The target was a DUF721 domain-containing protein from Flavobacteriia.

Target sequence: MSEWDERKRSGNAQPMKELVDKLMSAYQLQGKMTEMEVLSKWEEMMGKAVATRTTHLQIRMGVLILRLNSSVMRDELAHGKQIIIERVNQTAGKQIIHDVWFE

Starting antibody Fv, numbered sequentially along each chain: VH: EVQLVQSGAEVKKPGASVKVSCKASGYRVSSGPVHWVRQAPGQGLEWIGGILALLDDIKYRQKFQGRVTMTADTSTSTVYMELSSLRSEDTAVYYCARAIIRGGSNSGTLAFGVWGQGTLVTVSS VL: DVQVTQSPSSLSASVGDRVTITCRSSQSLLDSNGKNKLSWYLHKPGKAPQLLIYEASNRASGVPDRFSGSGSGTDFTLTISSLQPEDFATYYCMQSLQSPYTFGQGTKVEIK

Predicted structure:
């Protein structure tokens, strides 16, 4: 755990700004790696039939972006958004999405 | 046009079970969750439960929990509802229904646009 | 559980009359996408129910223009602008915001 303390700014503000920027970038990268790891388990979460018809899968701003090449399956999955959200978040071990969006 | 065709009427004694089938038929087969709704004589419509087979998501109204089982056979486009430990108050017409399909929609619309013809289940001593 | 209550329980009307049926929910039916999860059905003895209106105000395919739905949140209305002979039936609203999905008690529209 890294803490920013204003009293540690004494001396040179540019190196402290650079350190804060690096910490924020690393924190954001860790979040993106978590998302990528969870989505790599898409077939495990949803089964082969869904996985083979998925053409785009991404998390953006807490929303799972999902594109399917079957309109019938897309409509069926739209009824199951809550189940999808639960499975993704359970696989992540924390809440990483709150909604699903079908492109 | 999609149709839902249900199995025929049944007469059962108290304590028995009934299994009603609901098969999608017609030249266009639609997808979506399948739900069961009943109407007892002189009563309104009552939701029993529903199944979304693709995700193995099954929901039952609590009063039927433990007595109802819903299953699906996707290879025959058929869903089943089995109700056990039957009582006289289970006498009703049982309907299966499917949600409407809204292409391009970003959420499922749970409104029952396609209904089976109904199956009368009579429970009498 | 979300409860929906219809008013009136029954009414008598003549062909050509304007008929209004209300449905009141115990809590708001707006979902996170701003959609009202309320639908209206027509039911005649010996027939399966027929969907009239979904998401409070959208007519289902093949439903005549004389049927309209309105309202949001907790209060909803089905209006039949000019009653036809085939419209004598029992009407139900249903909430589908959350399980268990629930129907109103029904409104029977009878010929005067």
């Amino acid at each position: 755990m890294s803490e920013w303390d204003e009293r540690k700014r004494s001396g040179n503000a540019q190196p402290m700004k650079e350190l804060v920027d690096k910490l924020m970038s690393a924190y954001q990268l860790q979040g993106k790696m978590t998302e990528m790891e969870v989505l790599s388990k898409w077939e495990e979460m949803m089964g082969k039939a869904v996985a083979t018809r998925t053409t785009h899968l991404q998390i953006r701003m807490g929303v799972l972006i999902l594109r399917l090449n079957s309109s019938v399956m897309r409509d069926e999955l739209a009824h199951g958004k809550q189940i999808i959200i639960e499975r993704v978040n359970q696989t992540a071990g924390k809440q990483i999405i709150h909604d699903v969006w079908f492109e | 046009e999609v149709q839902l065709v249900q199995s025929g009427a049944e007469v059962k004694k108290p304590g028995a079970s009934v299994k009603v089938s609901c098969k999608a038929s017609g030249y266009r087969v639609s997808s979506g969750p399948v739900h069961w709704v009943r109407q007892a004589p002189g009563q309104g419509l009552e939701w029993i439960g529903g199944i979304l087979a693709l995700l193995d998501d099954i929901k039952y109204r609590q009063k039927f929990q433990g007595r109802v089982t819903m299953t699906a056979d996707t290879s025959t486009s058929t869903v089943y509802m089995e109700l056990s430990s039957l009582r006289s108050e289970d006498t009703a017409v049982y309907y299966c229904a499917r949600a409407i399909i809204r292409g391009g929609s970003n959420s499922g619309t749970l409104a029952f646009g396609v209904w089976g013809q109904g199956t009368l289940v009579t429970v009498s001593s | 559980d979300v409860q929906v209550t219809q008013s009136p329980s029954s009414l008598s009307a003549s062909v050509g009359d304007r008929v209004t049926i209300t449905c009141r929910s115990s809590q708001s039916l707006l979902d996170s996408n701003g959609k009202n999860k309320l639908s209206w059905y027509l039911h005649k003895p010996g027939k399966a129910p027929q969907l009239l209106i979904y998401e409070a105000s959208n007519r289902a395919s093949g439903v005549p223009d004389r049927f309209s739905g309105s309202g949001s949140g907790t209060d909803f209305t089905l209006t039949i602008s000019s009653l036809q002979p085939e419209d004598f039936a029992t009407y139900y609203c249903m909430q589908s915001l959350q399980s268990p999905y629930t129907f109103g008690q029904g409104t029977k529209v009878e010929i005067k």

All structures and binding outcomes described here were computed predictions, untested by experiment.

## Candidate 1

In the computational screen, heavy Ser31→Arg/Leu52→Lys/Gly104→Gln was predicted to weaken binding greatly relative to the starting design, which remained the template, the best design so far. Heavy Leu52 in CDR-H2 had rested against target Glu76 and His79, while heavy Ser31 in CDR-H1 had only grazed target Val72 and Glu76, and heavy Gly104 in CDR-H3 target Arg74. The variant could not be placed reliably. Three long polar side chains may have crowded the interface, but their effects could not be separated.

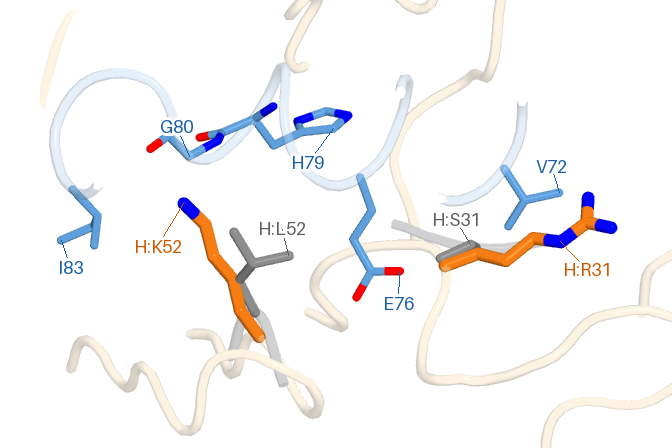
Heavy Ser31→Arg/Leu52→Lys is overlaid on the template's pose, with old side chains gray, new ones orange, and target Val72, Glu76 and His79 blue. These views use one predicted model apiece and draw its polar contacts as dashes; the description keeps to bonds found in a majority of the models.

## Candidate 2

Heavy Gly32→Leu gave a predicted loss of affinity and was dropped. This CDR-H1 glycine had made marginal contact with target Glu76, and no dependable complex emerged with leucine. Glycine fits tight spaces and permits unusual backbone angles, so the larger residue may have distorted the loop.

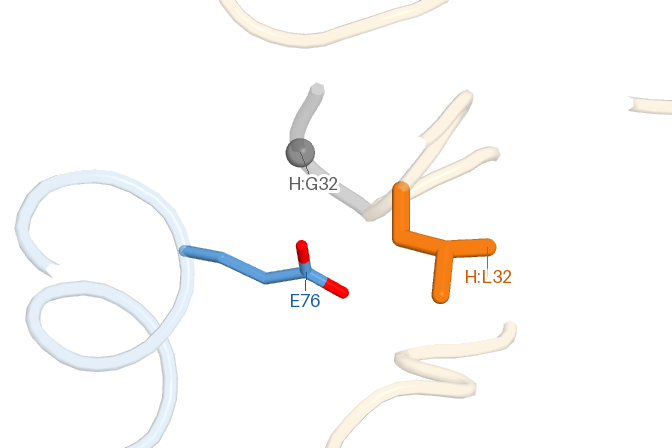
Heavy Gly32→Leu is overlaid on the template's pose beside target Glu76.

## Candidate 3

Heavy Gly32→Pro/Leu52→Val/Asp57→Leu was predicted to be strongly affinity-lowering, and the template stood. Heavy Gly32 had brushed target Glu76, heavy Leu52 had covered target Glu76 and His79, and heavy Asp57 in CDR-H2 had leaned on target Ile83. The new contacts were uncertain. Leucine seems a natural partner for isoleucine, but any benefit may have been outweighed by a rigid proline or the shorter reach of valine.

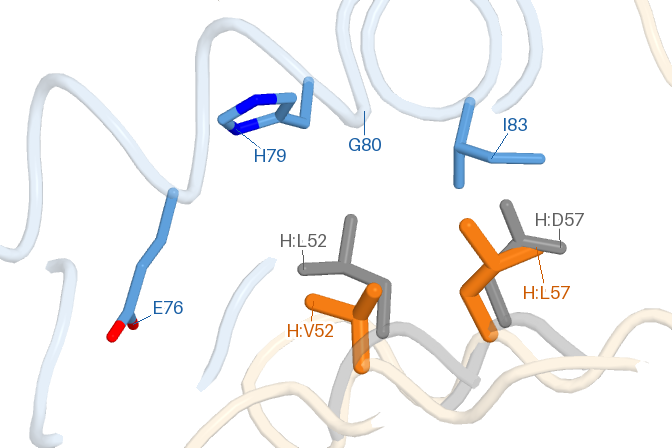
Heavy Leu52→Val/Asp57→Leu is shown with target Glu76, His79 and Ile83.

## Candidate 4

For light Asn33→Tyr, the prediction was that binding improved. The CDR-L1 asparagine had made no lasting contact, whereas tyrosine hydrogen-bonded to target Lys81 and Asp99 and lay against target Trp101. Its ring and hydroxyl probably suited this mixed aromatic and charged patch, which the shorter asparagine had not engaged. Although a backbone hydrogen bond between heavy Gly108 and target Ala78 disappeared, this candidate became the template.

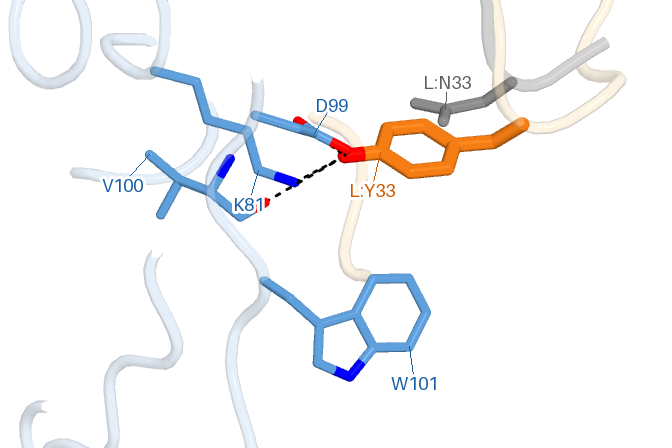
Light Asn33→Tyr is shown with target Lys81, Asp99 and Trp101.

## Candidate 5

Heavy Leu52→Lys/Asn106→Gly/Ser107→Phe was predicted to weaken binding severely and was discarded. In CDR-H3, heavy Asn106 had hydrogen-bonded to target Lys81 and the backbone of target Phe102 while nestling against target Trp101 and Phe102. Heavy Leu52 had contacted target His79, and heavy Ser107 had skimmed target Ala78. No reliable arrangement was found for the variant. Removing the well-connected asparagine side chain was a plausible cause, though either accompanying edit could have contributed.

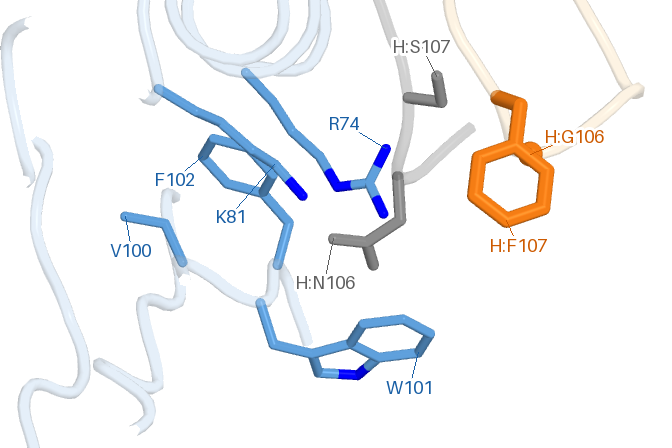
Heavy Asn106→Gly/Ser107→Phe is overlaid on the template's pose near target Lys81, Trp101 and Phe102.

## Candidate 6

Heavy Ala99→Glu produced a large predicted loss of affinity and was not kept. The alanine, near the base of CDR-H3, had lightly touched target His79, and the position of the glutamate variant was unresolved. Glutamate can pair with histidine, but here it may have forced a longer, charged group into a sheltered space.

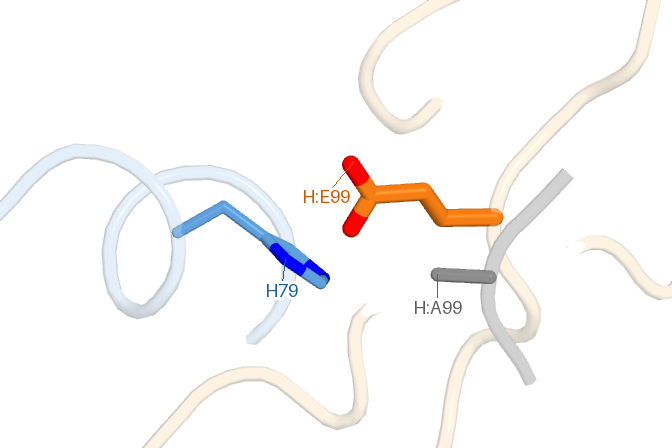
Heavy Ala99→Glu is shown beside target His79.

## Candidate 7

Heavy Gly108→Phe was computed to be affinity-lowering, leaving the template unchanged. The CDR-H3 glycine had scarcely met target Ala78 and His79, whereas phenylalanine pressed against target Ala78 and Phe102. However, heavy Leu52 lost its packing with target His79, and heavy Asn106 lost a hydrogen bond to target Lys81. The ring apparently made its contacts at the expense of more useful ones.

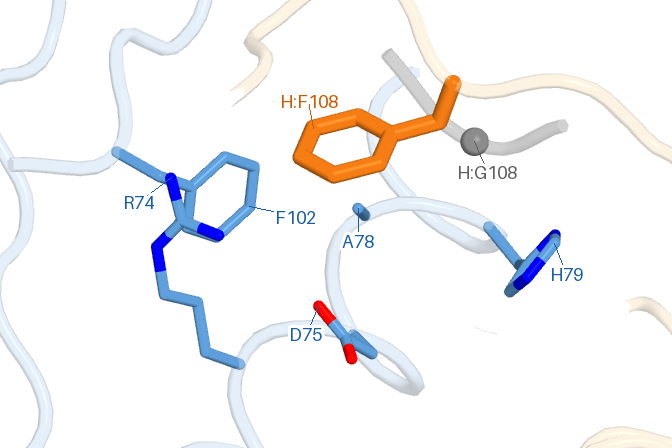
Heavy Gly108→Phe is shown with target Ala78, His79 and Phe102.

## Candidate 8

With heavy Gly32→His/Gly103→Tyr/Ser105→Asn, modelled binding deteriorated sharply, and the edits were set aside. Heavy Gly32 and Gly103 had just reached target Glu76 and Asp75, respectively, and the backbone of heavy Ser105 had hydrogen-bonded to target Arg74. The variant had no trustworthy placement. Replacing glycines with rings in both CDR-H1 and CDR-H3 may have reshaped the loops, but no single edit could be blamed.

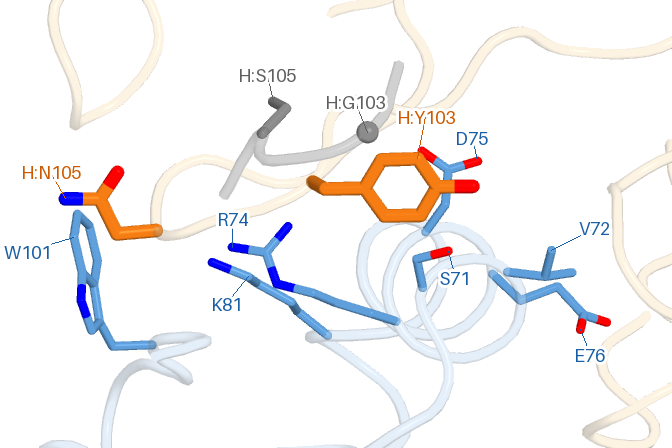
Heavy Gly103→Tyr/Ser105→Asn is overlaid on the template's pose near target Arg74 and Asp75.

## Candidate 9

In the screen, heavy Pro33→Phe was predicted to strengthen binding, and it joined light Tyr33 in the template. The CDR-H1 proline had packed against target His79, and phenylalanine extended that contact to target Glu76. In CDR-H3, heavy Arg98 gained a salt bridge to target Glu76 and heavy Leu110 settled against target His79, from which heavy Leu52 withdrew. The broad ring probably covered this helical surface better and helped its neighbors engage.

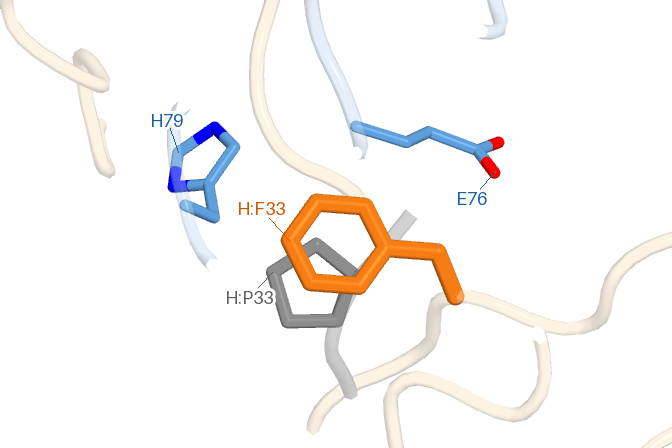
Heavy Pro33→Phe is shown with target Glu76 and His79.

## Candidate 10

Heavy Leu52→Trp/Asp56→Thr/Thr109→Ser led to a steep fall in predicted affinity and was rejected. Tryptophan kept the leucine's contact with target Glu76 and added target Leu77. Heavy position 56 remained at the fringe of target Arg87, while heavy position 109 went from grazing target His79 to bonding with it through the backbone.

Meanwhile, heavy Phe33 lost its packing against target Glu76 and His79, and heavy Leu54 exchanged target Met73 for Ala49. The bulky tryptophan may have displaced these neighbors, although it was not tested alone.

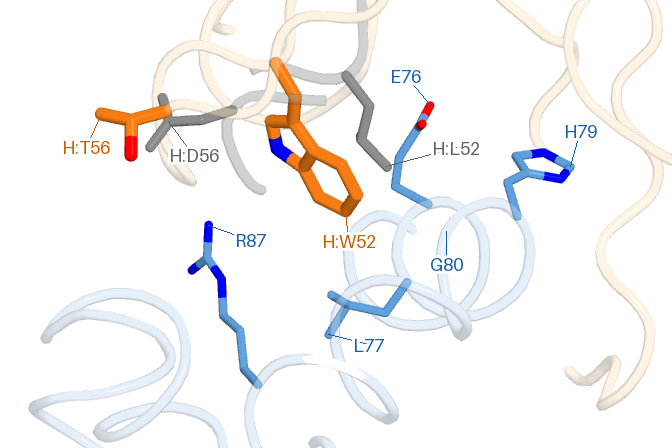
Heavy Leu52→Trp/Asp56→Thr is shown with target Glu76, Leu77 and Arg87.

## Candidate 11

The prediction classed heavy Asp57→Tyr as affinity-lowering, so the template kept aspartate. Both residues lay against target Ile83. With tyrosine, heavy Phe33 gained a backbone hydrogen bond to target Glu76 but stopped packing against it and target His79, and heavy Leu52 also left target Glu76. The larger side chain seemed to unsettle nearby packing without finding a new partner.

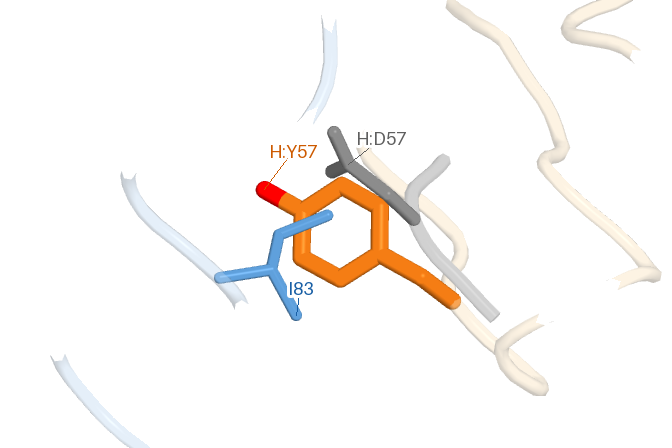
Heavy Asp57→Tyr is shown beside target Ile83.

## Candidate 12

The result for heavy Asn106→Ser was that predicted binding deteriorated greatly, and asparagine was retained. It had linked target Lys81, Trp101 and Phe102, and with serine the complex could no longer be modelled with confidence. This single edit isolated the position's importance. Serine is also polar, so the site probably required the reach of the amide and its separate hydrogen-bond donor and acceptor groups.

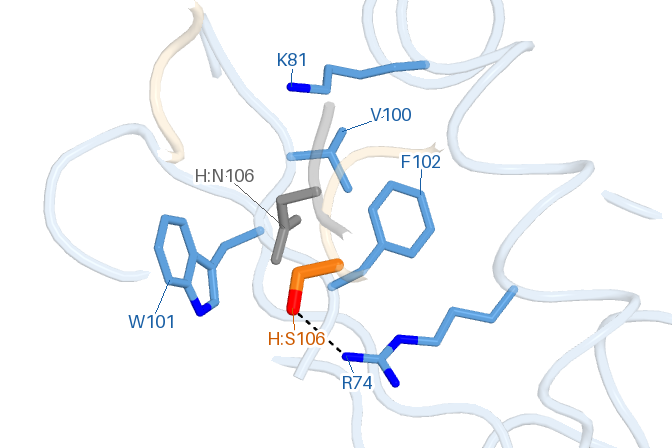
Heavy Asn106→Ser is shown with target Lys81, Trp101 and Phe102.

## Candidate 13

Heavy Ser31→Gly/Gly103→Arg was predicted to strengthen binding, and both edits entered the template. Heavy position 31 gave up a hydrogen bond to target Glu76, and heavy position 103 traded a backbone hydrogen bond to target Asp75 for a faint contact with target Ser71. These local changes did not explain the gain. Heavy Arg98, however, acquired a salt bridge to target Asp75, suggesting an indirect benefit that could not be assigned to either edit.

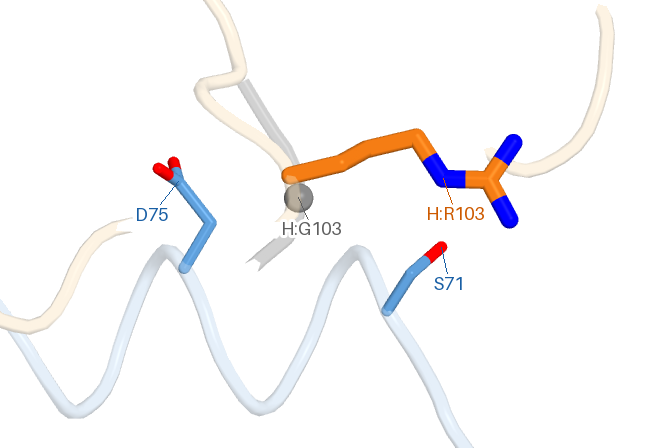
Heavy Gly103→Arg is shown with target Ser71 and Asp75.

## Candidate 14

Heavy Asp57→Tyr, made on the updated template, gave a predicted affinity loss and was again left out. Tyrosine preserved the contact with target Ile83. Heavy Ala99 gained packing with target His79, and heavy Gly104 a backbone hydrogen bond to target Arg74. These gains apparently did not compensate for heavy Phe33 and Leu52 parting from target Glu76, and heavy Leu55 from target Gly80.

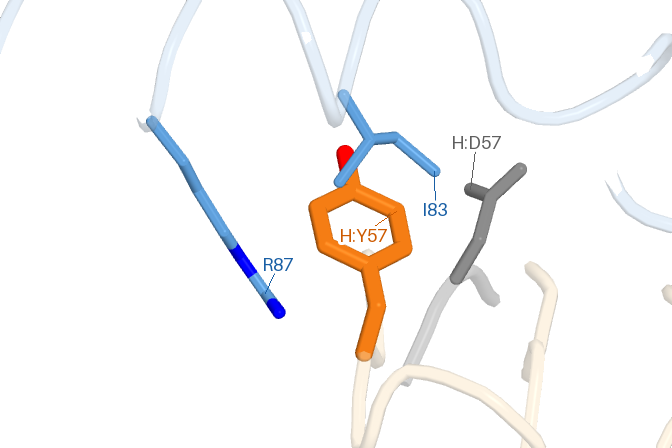
Heavy Asp57→Tyr is shown with target Ile83 and Arg87.

## Candidate 15

Heavy Thr109→Ser was predicted to be roughly affinity-preserving, and the template stayed as it was. Both residues made only glancing contact with target His79, so the methyl group of this CDR-H3 threonine probably contributed little.

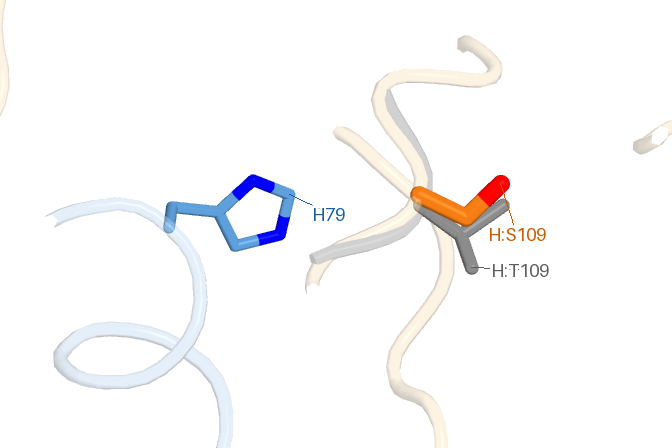
Heavy Thr109→Ser is shown beside target His79.

## Candidate 16

For heavy Asp57→Tyr/Ala99→Pro/Leu110→Gln, predicted binding improved, and all three edits passed into the template. Tyrosine kept the contact with target Ile83. Proline fitted against target His79 more closely than alanine had, while glutamine largely surrendered the leucine's contact there. New backbone hydrogen bonds joined heavy Ile100 to target His79, and heavy Gly104 to target Arg74 and Asp75.

The packing losses of candidate 14 recurred. Since tyrosine alone had been unfavorable on the same template, one or both CDR-H3 edits evidently made the difference, perhaps by holding the loop in a better shape for hydrogen bonding.

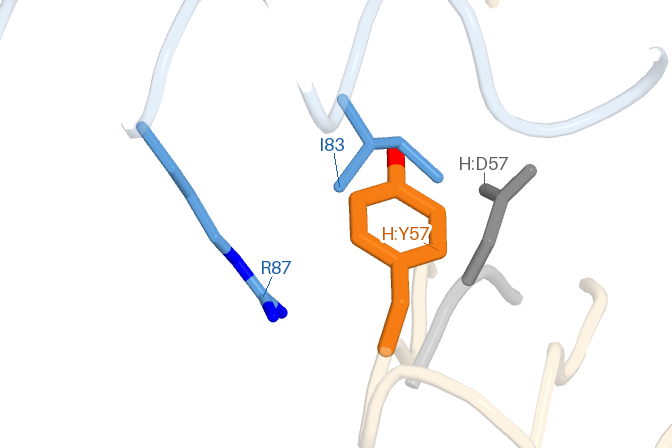
Heavy Asp57→Tyr is shown near target Ile83 and Arg87.

## Candidate 17

In the screen, heavy Ser107→Ile was predicted to leave binding about unchanged, and it was not adopted. The CDR-H3 serine had brushed target Ala78 and Lys81, whereas isoleucine found no steady partner. The backbone hydrogen bond between heavy Gly108 and target Ala78, which had returned in the template, was lost. Neither that bond nor the serine side chain appeared essential.

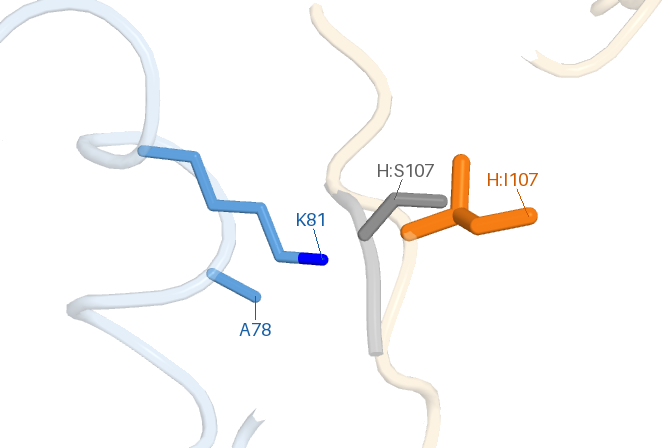
Heavy Ser107→Ile is shown with target Ala78 and Lys81.

## The resulting design

Candidate 16 was the best overall, with a confidently modelled interface and far better predicted binding than the starting design. It carried light Asn33→Tyr and heavy Ser31→Gly/Pro33→Phe/Asp57→Tyr/Ala99→Pro/Gly103→Arg/Leu110→Gln.

Final sequence: VH: EVQLVQSGAEVKKPGASVKVSCKASGYRVSGGFVHWVRQAPGQGLEWIGGILALLDYIKYRQKFQGRVTMTADTSTSTVYMELSSLRSEDTAVYYCARPIIRRGSNSGTQAFGVWGQGTLVTVSS VL: DVQVTQSPSSLSASVGDRVTITCRSSQSLLDSYGKNKLSWYLHKPGKAPQLLIYEASNRASGVPDRFSGSGSGTDFTLTISSLQPEDFATYYCMQSLQSPYTFGQGTKVEIK

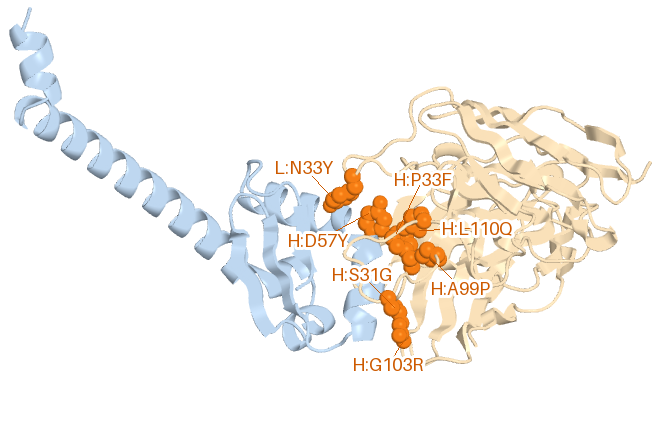
The whole final complex is shown with the target pale blue, the binder pale orange, and side chains that differ from the start as orange spheres.

The predictions favored a binder that engaged both the target's helical surface and its neighboring strand. Single edits gave the clearest support to three side chains: an amide at heavy 106 against target Lys81, Trp101 and Phe102, a tyrosine at light 33 bonding to target Lys81 and Asp99, and an aromatic ring at heavy 33 against target His79.

The final model also suggested roles for residues that were never varied. Heavy Leu54 and Leu55 covered the hydrophobic patch of target Met46, Met73, Leu77 and Ile83, and heavy Arg98 supplied a positive charge for target Glu76. Alongside these, the CDR-H3 backbone hydrogen-bonded to target Arg74, Asp75, Ala78, His79 and Lys81, so loop shape probably mattered as well.

The predictions disfavored shortening heavy Asn106, placing glutamate at heavy 99, and adding bulk at heavy Gly32 or Gly108. Every replacement of heavy Leu52 fared poorly, though always in combination with other edits, and tyrosine at heavy 57 was accepted only alongside heavy Pro99 and Gln110. Overall, the predictions argued against adding a large side chain whose contacts came at the cost of established packing around target Glu76 and His79, unless other changes compensated.